The target, a DUF4258 domain-containing protein from an Ignavibacteriales bacterium: MKTIYTDIFENNIRLTEERWQHIIEREEMIGQEIKIGETLALPDIIKRSNYDSEVYLYYKFYPSTPVTSKYLVVIAKITEDDAFILSSFFTDKIKSGETQWQQ

The starting binder, a nanobody: EVQLLESGGGLVQPGGSLRLSCAASGRTSGLFYMAWFRQAPGKERELVSEIIFNEFTGYADSVKGRFTISRDNSKNTLYLQMNSLKPEDTAVYYCNAEAVSGSDYYDYWGQGTLVTVSS

Computed backbone of the complex, before any changes:
Amino acid sequence: MKTIYTDIFENNIRLTEERWQHIIEREEMIGQEIKIGETLALPDIIKRSNYDSEVYLYYKFYPSTPVTSKYLVVIAKITEDDAFILSSFFTDKIKSGETQWQQ
Amino acid sequence: EVQLLESGGGLVQPGGSLRLSCAASGRTSGLFYMAWFRQAPGKERELVSEIIFNEFTGYADSVKGRFTISRDNSKNTLYLQMNSLKPEDTAVYYCNAEAVSGSDYYDYWGQGTLVTVSS
């Protein structure tokens, strides 16, 4: 277990060490733990996945990243019994899906 | 359970092209992530390209503009089109896939396919 984040809906979303190791296969994600927490707590928009109705994509725009200005996306699976991070990465676009929250 | 089988590696001259394939078989419906990694002799394995939820694609800086990742869901096959190949692209290329079911996470790797770029 690496950490537990609290999202905007007060879910406790766990990030495991194993999931963190997969996230940092993307070199620009090294050192971005704080942005993951910020994105879960104060997203710009949350989308539900078209592929799994228990998966949610939290987006937050960052004007400065190790690459360029980008959205950070944090992908979490949230069930009745558990909530955990699947992945996180920087992206240029917010993808399709049902909007669950928007600021 | 998922099995991954890479193919399409070989010997190619600098500037040439190859297309790698990774056939996924077994219980593939839960795969949310597929990727290509590579490992050159004496180096650590590195991420080359990835597809997440069939929507997001990513590329290592060293391959951007030269490599294209794609997935054919009807065949459960991941592709890597490699153009403008350089000697530094020489490596064993590995297919990786990840699935989630309930709260359980699953990670799968192929055996690799060798790409050699040499004059």
């Amino acid at each position: 277990m690496k950490t537990i984040y609290t999202d905007i809906f007060e879910n406790n979303i766990r990030l495991t060490e194993e999931r963190w190791q997969h996230i940092i296969e993307r070199e620009e994600m090294i050192g971005q733990e704080i942005k993951i927490g910020e994105t879960l707590a104060l997203p710009d928009i949350i989308k539900r996945s078209n592929y799994d109705s228990e998966v949610y994509l939290y987006y937050k725009f960052y004007p400065s990243t190790p690459v360029t200005s980008k959205y950070l996306v944090v992908i979490a699976k949230i069930t009745e019994d558990d909530a955990f991070i699947l992945s996180s990465f920087f992206t240029d676009k917010i993808k399709s899906g049902e909007t669950q929250w928007q600021q | 359970e998922v099995q991954l089988l890479e193919s399409g590696g070989g010997l190619v001259q600098p500037g040439g092209s190859l297309r790698l394939s990774c056939a996924a078989s077994g219980r593939t419906s839960g795969l949310f992530y597929m990727a290509w990694f590579r490992q050159a002799p004496g180096k650590e394995r590195e991420l080359v390209s990835e597809i997440i939820f069939n929507e997001f694609t990513g590329y290592a800086d060293s391959v951007k503009g030269r490599f294209t990742i794609s997935r054919d869901n009807s065949k459960n096959t991941l592709y890597l089109q490699m153009n403008s190949l350089k000697p530094e692209d020489t490596a064993v290329y590995y297919c990786n896939a990840e699935a989630v079911s309930g709260s359980d996470y699953y990670d799968y790797w192929g055996q690799g396919t060798l790409v050699t770029v040499s004059s």

The site includes the target's helical residues E18, R19, H22 and E25, with R26 in a loop just beyond. Its strands offer hydrophobic V55, L57, I75, F84, L86 and F89 alongside charged K77 and D82, while loops contribute Y51 and K95. The nanobody meets this surface mainly through its CDR2 and CDR3 loops, with framework F37 and L47 against target E25.

Every structure here is a model, and every verdict on binding comes from a computed score rather than a measurement. Numbering runs sequentially along each chain, without an antibody scheme. Substitutions are always in the binder, and each candidate is compared with its parent, the best design so far.

Problem. What does E50Q/F53W, in CDR2, do to the starting design?

Solution. It is predicted to weaken binding greatly. In the parent, E50 forms a salt bridge with target R26, and F53 rests on target Y51, V55 and I75. Glutamine removes the charge and tryptophan adds bulk. The candidate cannot be docked reliably, and either change could be responsible.

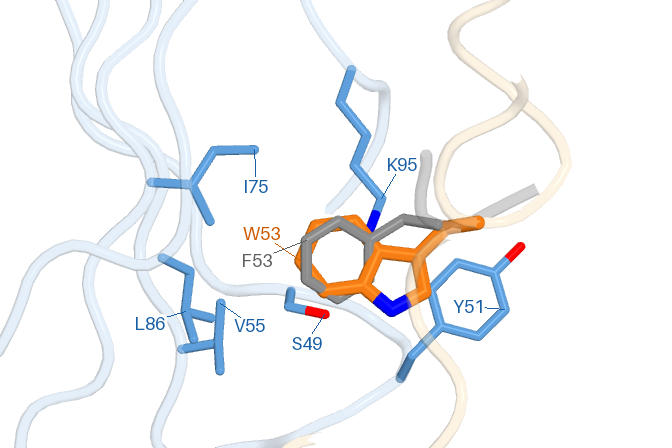
F53W near target Y51, V55 and I75, with the old side chain gray, the new one orange and target residues blue. Each close-up shows one of several predicted models, with close polar atoms joined by dashes; the description keeps to bonds found in a majority of the models.

Problem. How does E50K/E98D, spanning CDR2 and CDR3, fare?

Solution. It is far inferior by the score, with no dependable pose. Lysine would put a positive charge beside target R26. Aspartate has less reach than E98, which pairs with target R19 and hydrogen-bonds to target H22. Both are plausible costs, but they cannot be separated.

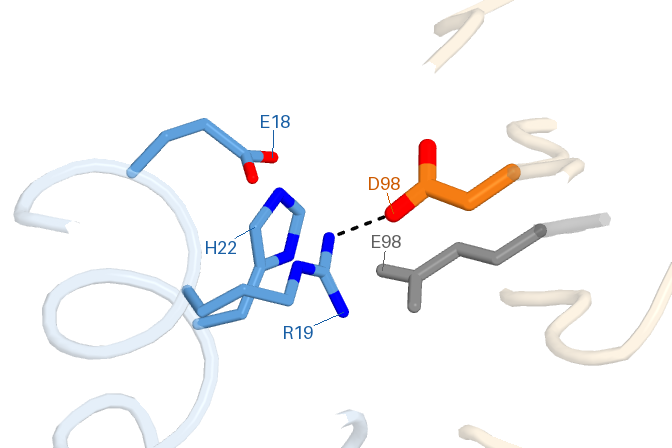
E98D beside target E18, R19 and H22.

Problem. What if E50Q is combined with a CDR3 change, as E50Q/S103Y?

Solution. A large loss of binding is predicted, and the binder's placement is again uncertain. Besides giving up the charge facing target R26, this candidate puts a large ring where S103 hydrogen-bonds to target D82. Suspicion falls on position 50, though it has not been changed alone.

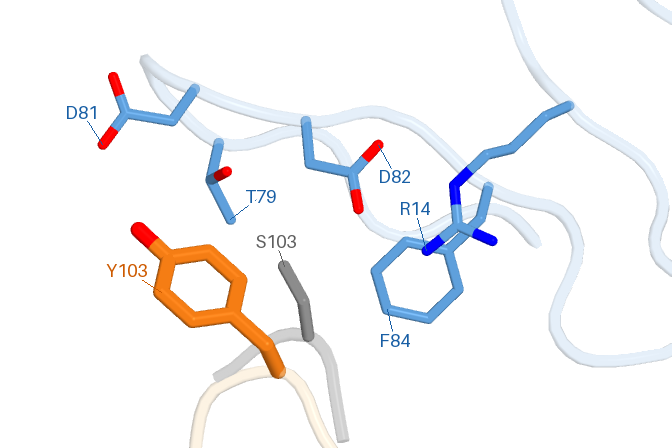
S103Y among target R14, D82 and F84.

Problem. In CDR1, what is the effect of F32L?

Solution. It is predicted to impair binding severely, leaving no trustworthy pose. F32 only grazes target R19 and L86, so its contacts do not explain the result. Perhaps the aromatic ring supports the shape of the binder's loops.

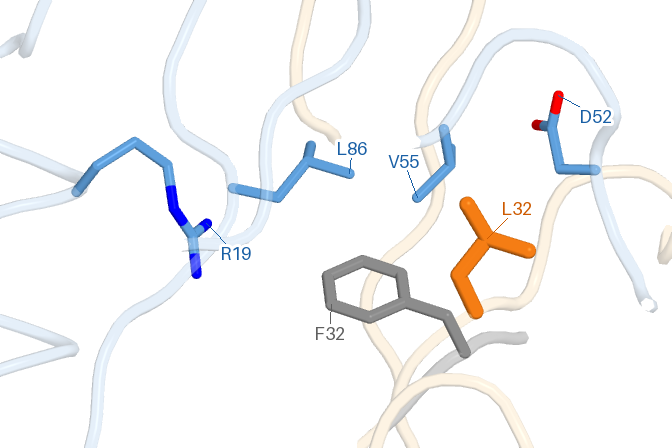
F32L with target R19, V55 and L86.

Problem. Does N54I, in CDR2, help or hurt?

Solution. The candidate is inferior by the score. Isoleucine lies against target Y51 just as asparagine does. Elsewhere, binder F53 gains target L86 while binder L47 loses target E25. The branched side chain may shift the fit, but the contacts offer no firm explanation.

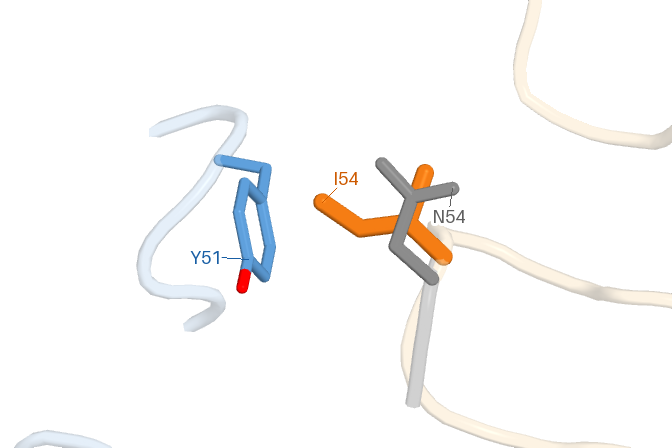
N54I next to target Y51.

Problem. What follows from S103P in CDR3?

Solution. Binding is predicted to weaken. Serine hydrogen-bonds to target D82, whereas proline has no donor and only brushes target R14 and D82. The lost bond is a likely cost, and proline may also constrain the loop.

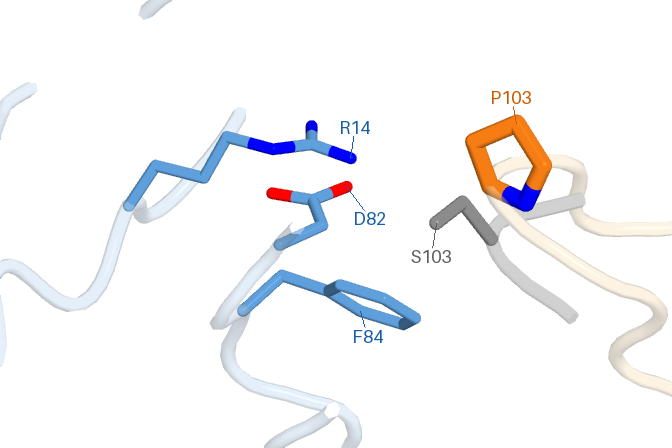
S103P near target R14, D82 and F84.

Problem. How does E98Q, also in CDR3, compare with the parent?

Solution. It is predicted to strengthen binding, and becomes the new parent. The salt bridge to target R19 and hydrogen bond to target H22 give way to a hydrogen bond with R19. Because acidic E18 adjoins R19 on the target, a neutral amide may suit this spot, keeping glutamate's reach without risking repulsion.

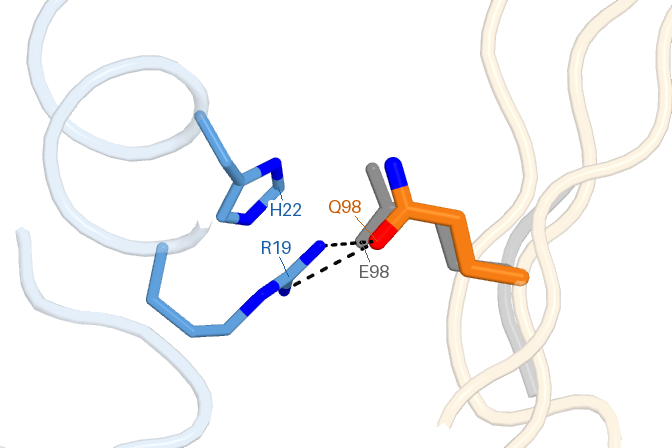
E98Q facing target R19 and H22.

Problem. With Q98 in place, what does F32E/F53V do?

Solution. By the score it is much inferior. F32, which rests on target L86 in this parent, becomes a glutamate that keeps that contact and pairs with target K77, but also approaches acidic target D52. V53 retains only target V55, losing Y51 and I75. Repulsion and reduced packing may both outweigh the new salt bridge and the hydrogen bonds binder E55 gains to target S49 and N50.

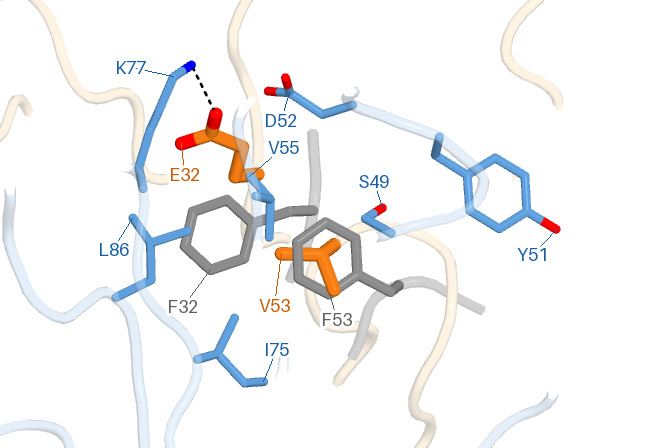
F32E/F53V among target Y51, D52, V55, I75, K77 and L86.

Problem. What about F32D on its own?

Solution. Predicted binding is greatly impaired, and no reliable pose emerges. A short, charged side chain replaces the ring against target L86. Charge cannot be the whole story at this position, since neutral leucine also fares badly; the common factor is loss of the ring.

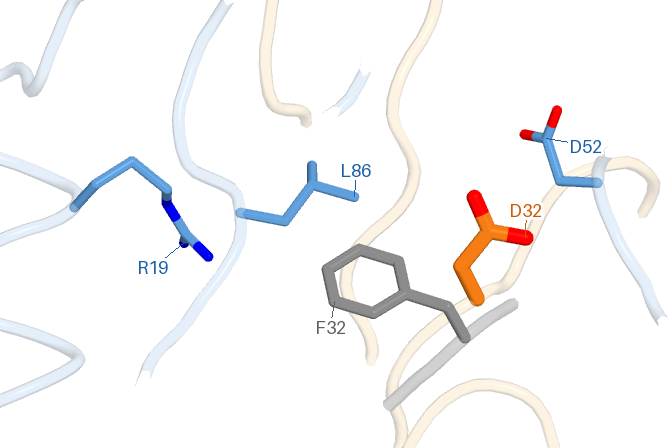
F32D near target R19, D52 and L86.

Problem. Further along CDR3, how does Y105E fare?

Solution. It is predicted to weaken binding sharply. Tyrosine lies against target E18 and R19 and hydrogen-bonds to target T16. Glutamate gains a salt bridge with R19, but loses the T16 bond and brings its charge close to E18. The arginine's acidic neighbour probably makes that a poor trade.

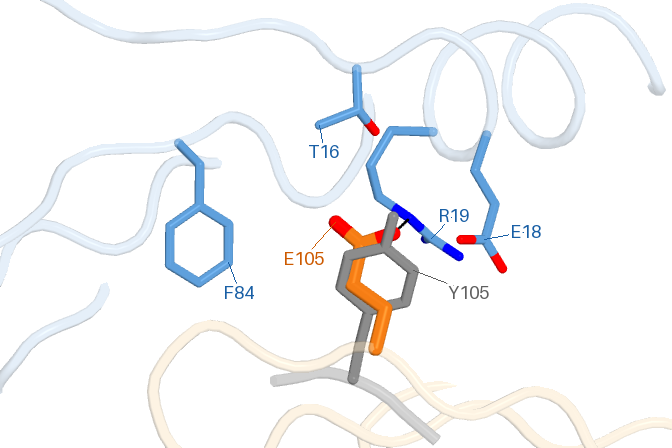
Y105E beside target T16, E18 and R19.

Problem. What is the outcome of E55T/G102F, in CDR2 and CDR3?

Solution. The candidate is far inferior by the score. Binder E55 contacts target Y51 and K95; threonine keeps K95 and hydrogen-bonds to it, but loses Y51. G102 skims target K77 and F84, and phenylalanine merely skims F84, so its ring buys little. Losing the acid near a lysine or losing glycine's flexibility could each matter.

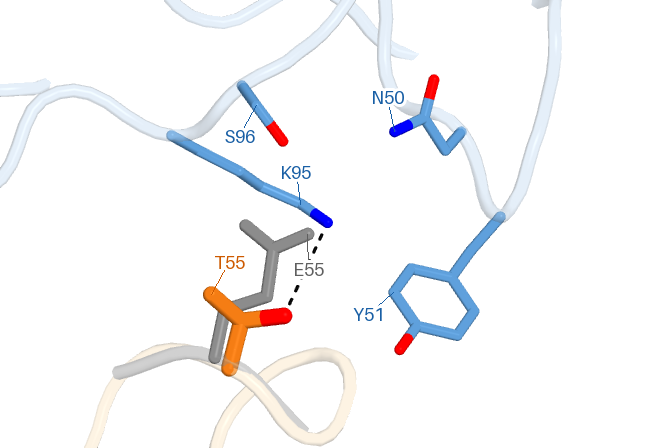
E55T with target Y51 and K95.

Problem. What happens with Q98E/G102Q, both in CDR3?

Solution. A large weakening of binding is predicted. E98 recovers its salt bridge to target R19 and hydrogen bond to target H22, but sits near the like charge of target E18. Q102 makes only glancing contact with target F84. This fits the earlier preference for Q98, although replacing glycine may add its own cost.

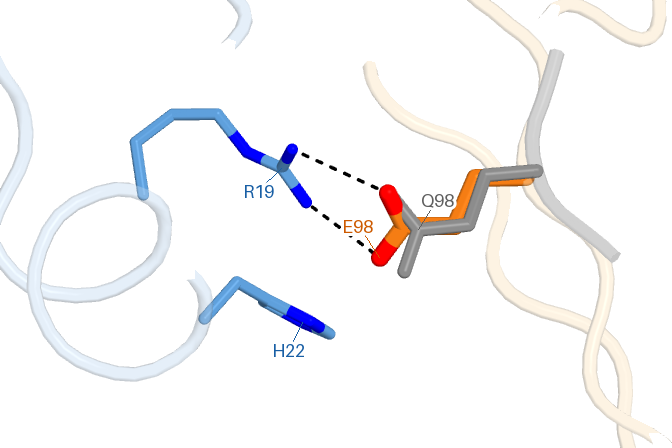
Q98E facing target R19 and H22.

Problem. Back in CDR2, how does E50W/F53A perform?

Solution. It is predicted to impair binding substantially. W50 lies against target R26 and F89 but cannot form the salt bridge. A53 only grazes target S49 and Y51, giving up phenylalanine's hold on Y51, V55 and I75. The added ring apparently fails to compensate, though neither loss is isolated.

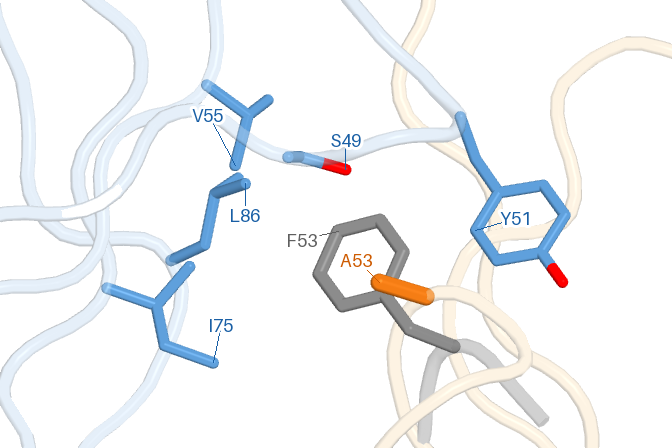
F53A near target S49, Y51, V55 and I75.

Problem. And what does F53L do alone?

Solution. It is superior by the score and is carried forward alongside E98Q. Leucine keeps target Y51 and I75 and trades V55 for L57. CDR1 also engages target Y51, through a backbone hydrogen bond from binder L31 and packing by binder F32. A smaller hydrophobic side chain may fill this patch while letting the neighbouring loop settle closer.

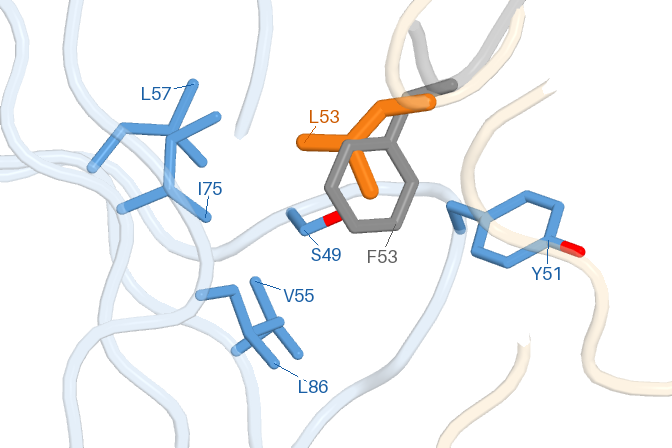
F53L among target Y51, V55, L57 and I75.

Problem. How does F56D/G102W, in CDR2 and CDR3, affect this parent?

Solution. Predicted binding weakens greatly, and the binder has no convincing placement. F56 spreads across target L57, F89, T91 and K95, a largely nonpolar surface that aspartate should cover poorly. Tryptophan also replaces the flexible glycine near target K77 and F84, so the loss cannot be assigned to F56D alone.

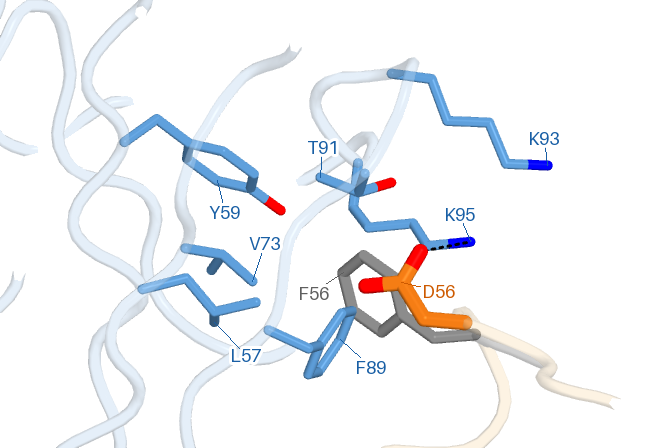
F56D with target L57, F89, T91 and K95.

Problem. What comes of L53V?

Solution. It is predicted to impair binding. Valine contacts target V55 and I75, where leucine reaches Y51, L57 and I75. Binder L31 and F32 lose their contacts with target Y51, although binder N54 and E55 pick that residue up. Valine is probably too short to fill the patch as leucine does.

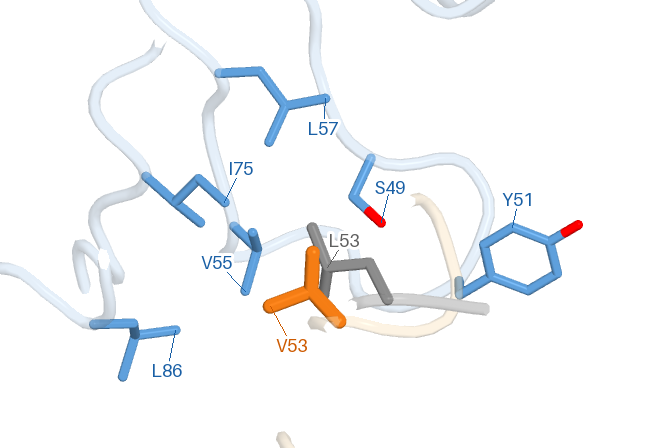
L53V among target Y51, V55, L57 and I75.

Problem. In CDR3, what does V100D bring?

Solution. The score puts it far below the parent. Aspartate keeps valine's contacts with target K77, F84 and L86 and adds a salt bridge to K77. However, it also approaches target D52. Like-charge repulsion and a carboxylate held against hydrophobic residues probably cost more than the ion pair returns.

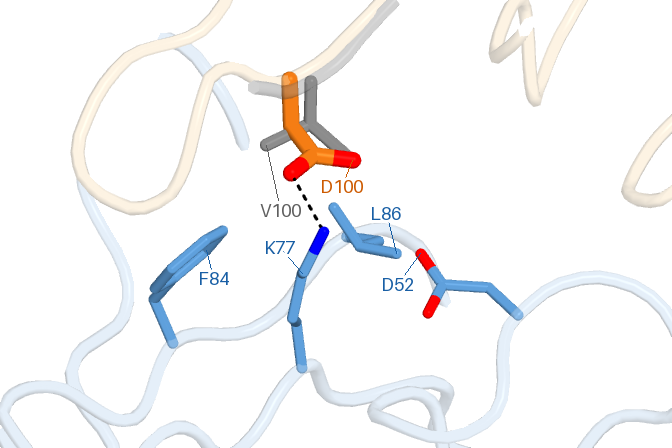
V100D among target D52, K77, F84 and L86.

Problem. How does F32W/Y105I, in CDR1 and CDR3, compare?

Solution. The pair is predicted to improve binding, and both substitutions are kept. W32 preserves the contacts with target Y51 and L86 and extends to S87. I105 keeps the packing that Y105 has in this parent, against target R19, F84 and L86, while losing a hydrogen bond to the backbone of target I85. Binder N54 also gains target Y51. A broader ring and a compact hydrophobic residue both look suitable, but neither can be credited separately.

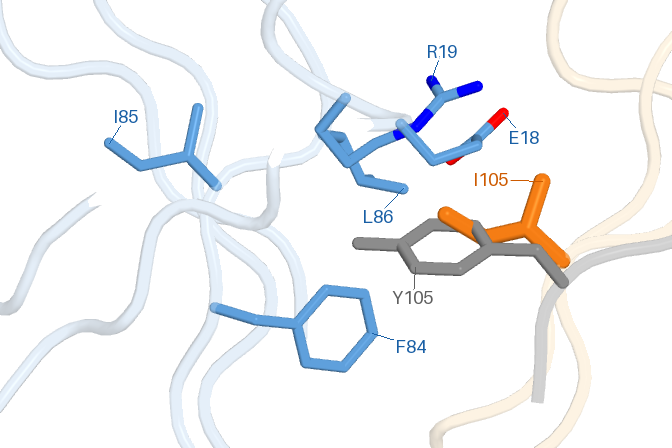
Y105I beside target R19, F84, I85 and L86.

The best design overall carries F32W/F53L/E98Q/Y105I. It has a confidently modelled interface and is far superior to the start by the score.

Its sequence: EVQLLESGGGLVQPGGSLRLSCAASGRTSGLWYMAWFRQAPGKERELVSEIILNEFTGYADSVKGRFTISRDNSKNTLYLQMNSLKPEDTAVYYCNAQAVSGSDIYDYWGQGTLVTVSS

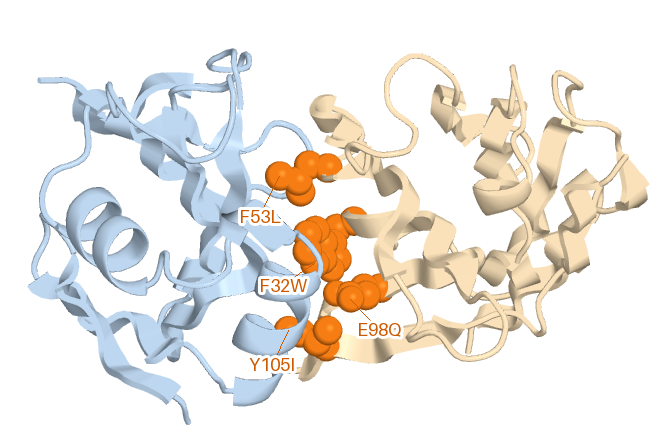
The whole final complex, with the target pale blue, the binder pale orange and the side chains that differ from the start as orange spheres.

What does this target want from a binder? The predictions favor hydrophobic cover for its strands and for Y51. That means an aromatic residue at binder position 32 against target Y51 and L86, and leucine at 53, in preference to phenylalanine or valine, against target Y51, V55, L57 and I75. Binder V100 and I105 cover target F84 and L86, while binder I52 and F56 cover target F89.

Among the polar positions, the predictions favor neutral glutamine at binder 98 facing target R19, serine at 103 for the hydrogen bond to target D82, and asparagine over isoleucine at 54. Binder E50, paired with target R26, is prudent to keep, as are E55, F56 and G102, although these are only ever changed together with another residue.

Above all, the predictions argue against choosing an acid merely because a basic residue is in reach. Target R19 has E18 beside it, and target K77 has D52 and hydrophobic residues nearby. Candidates with acids at binder positions 32, 98, 100 or 105 can form salt bridges there, yet are predicted to bind more weakly than those with suitable uncharged side chains.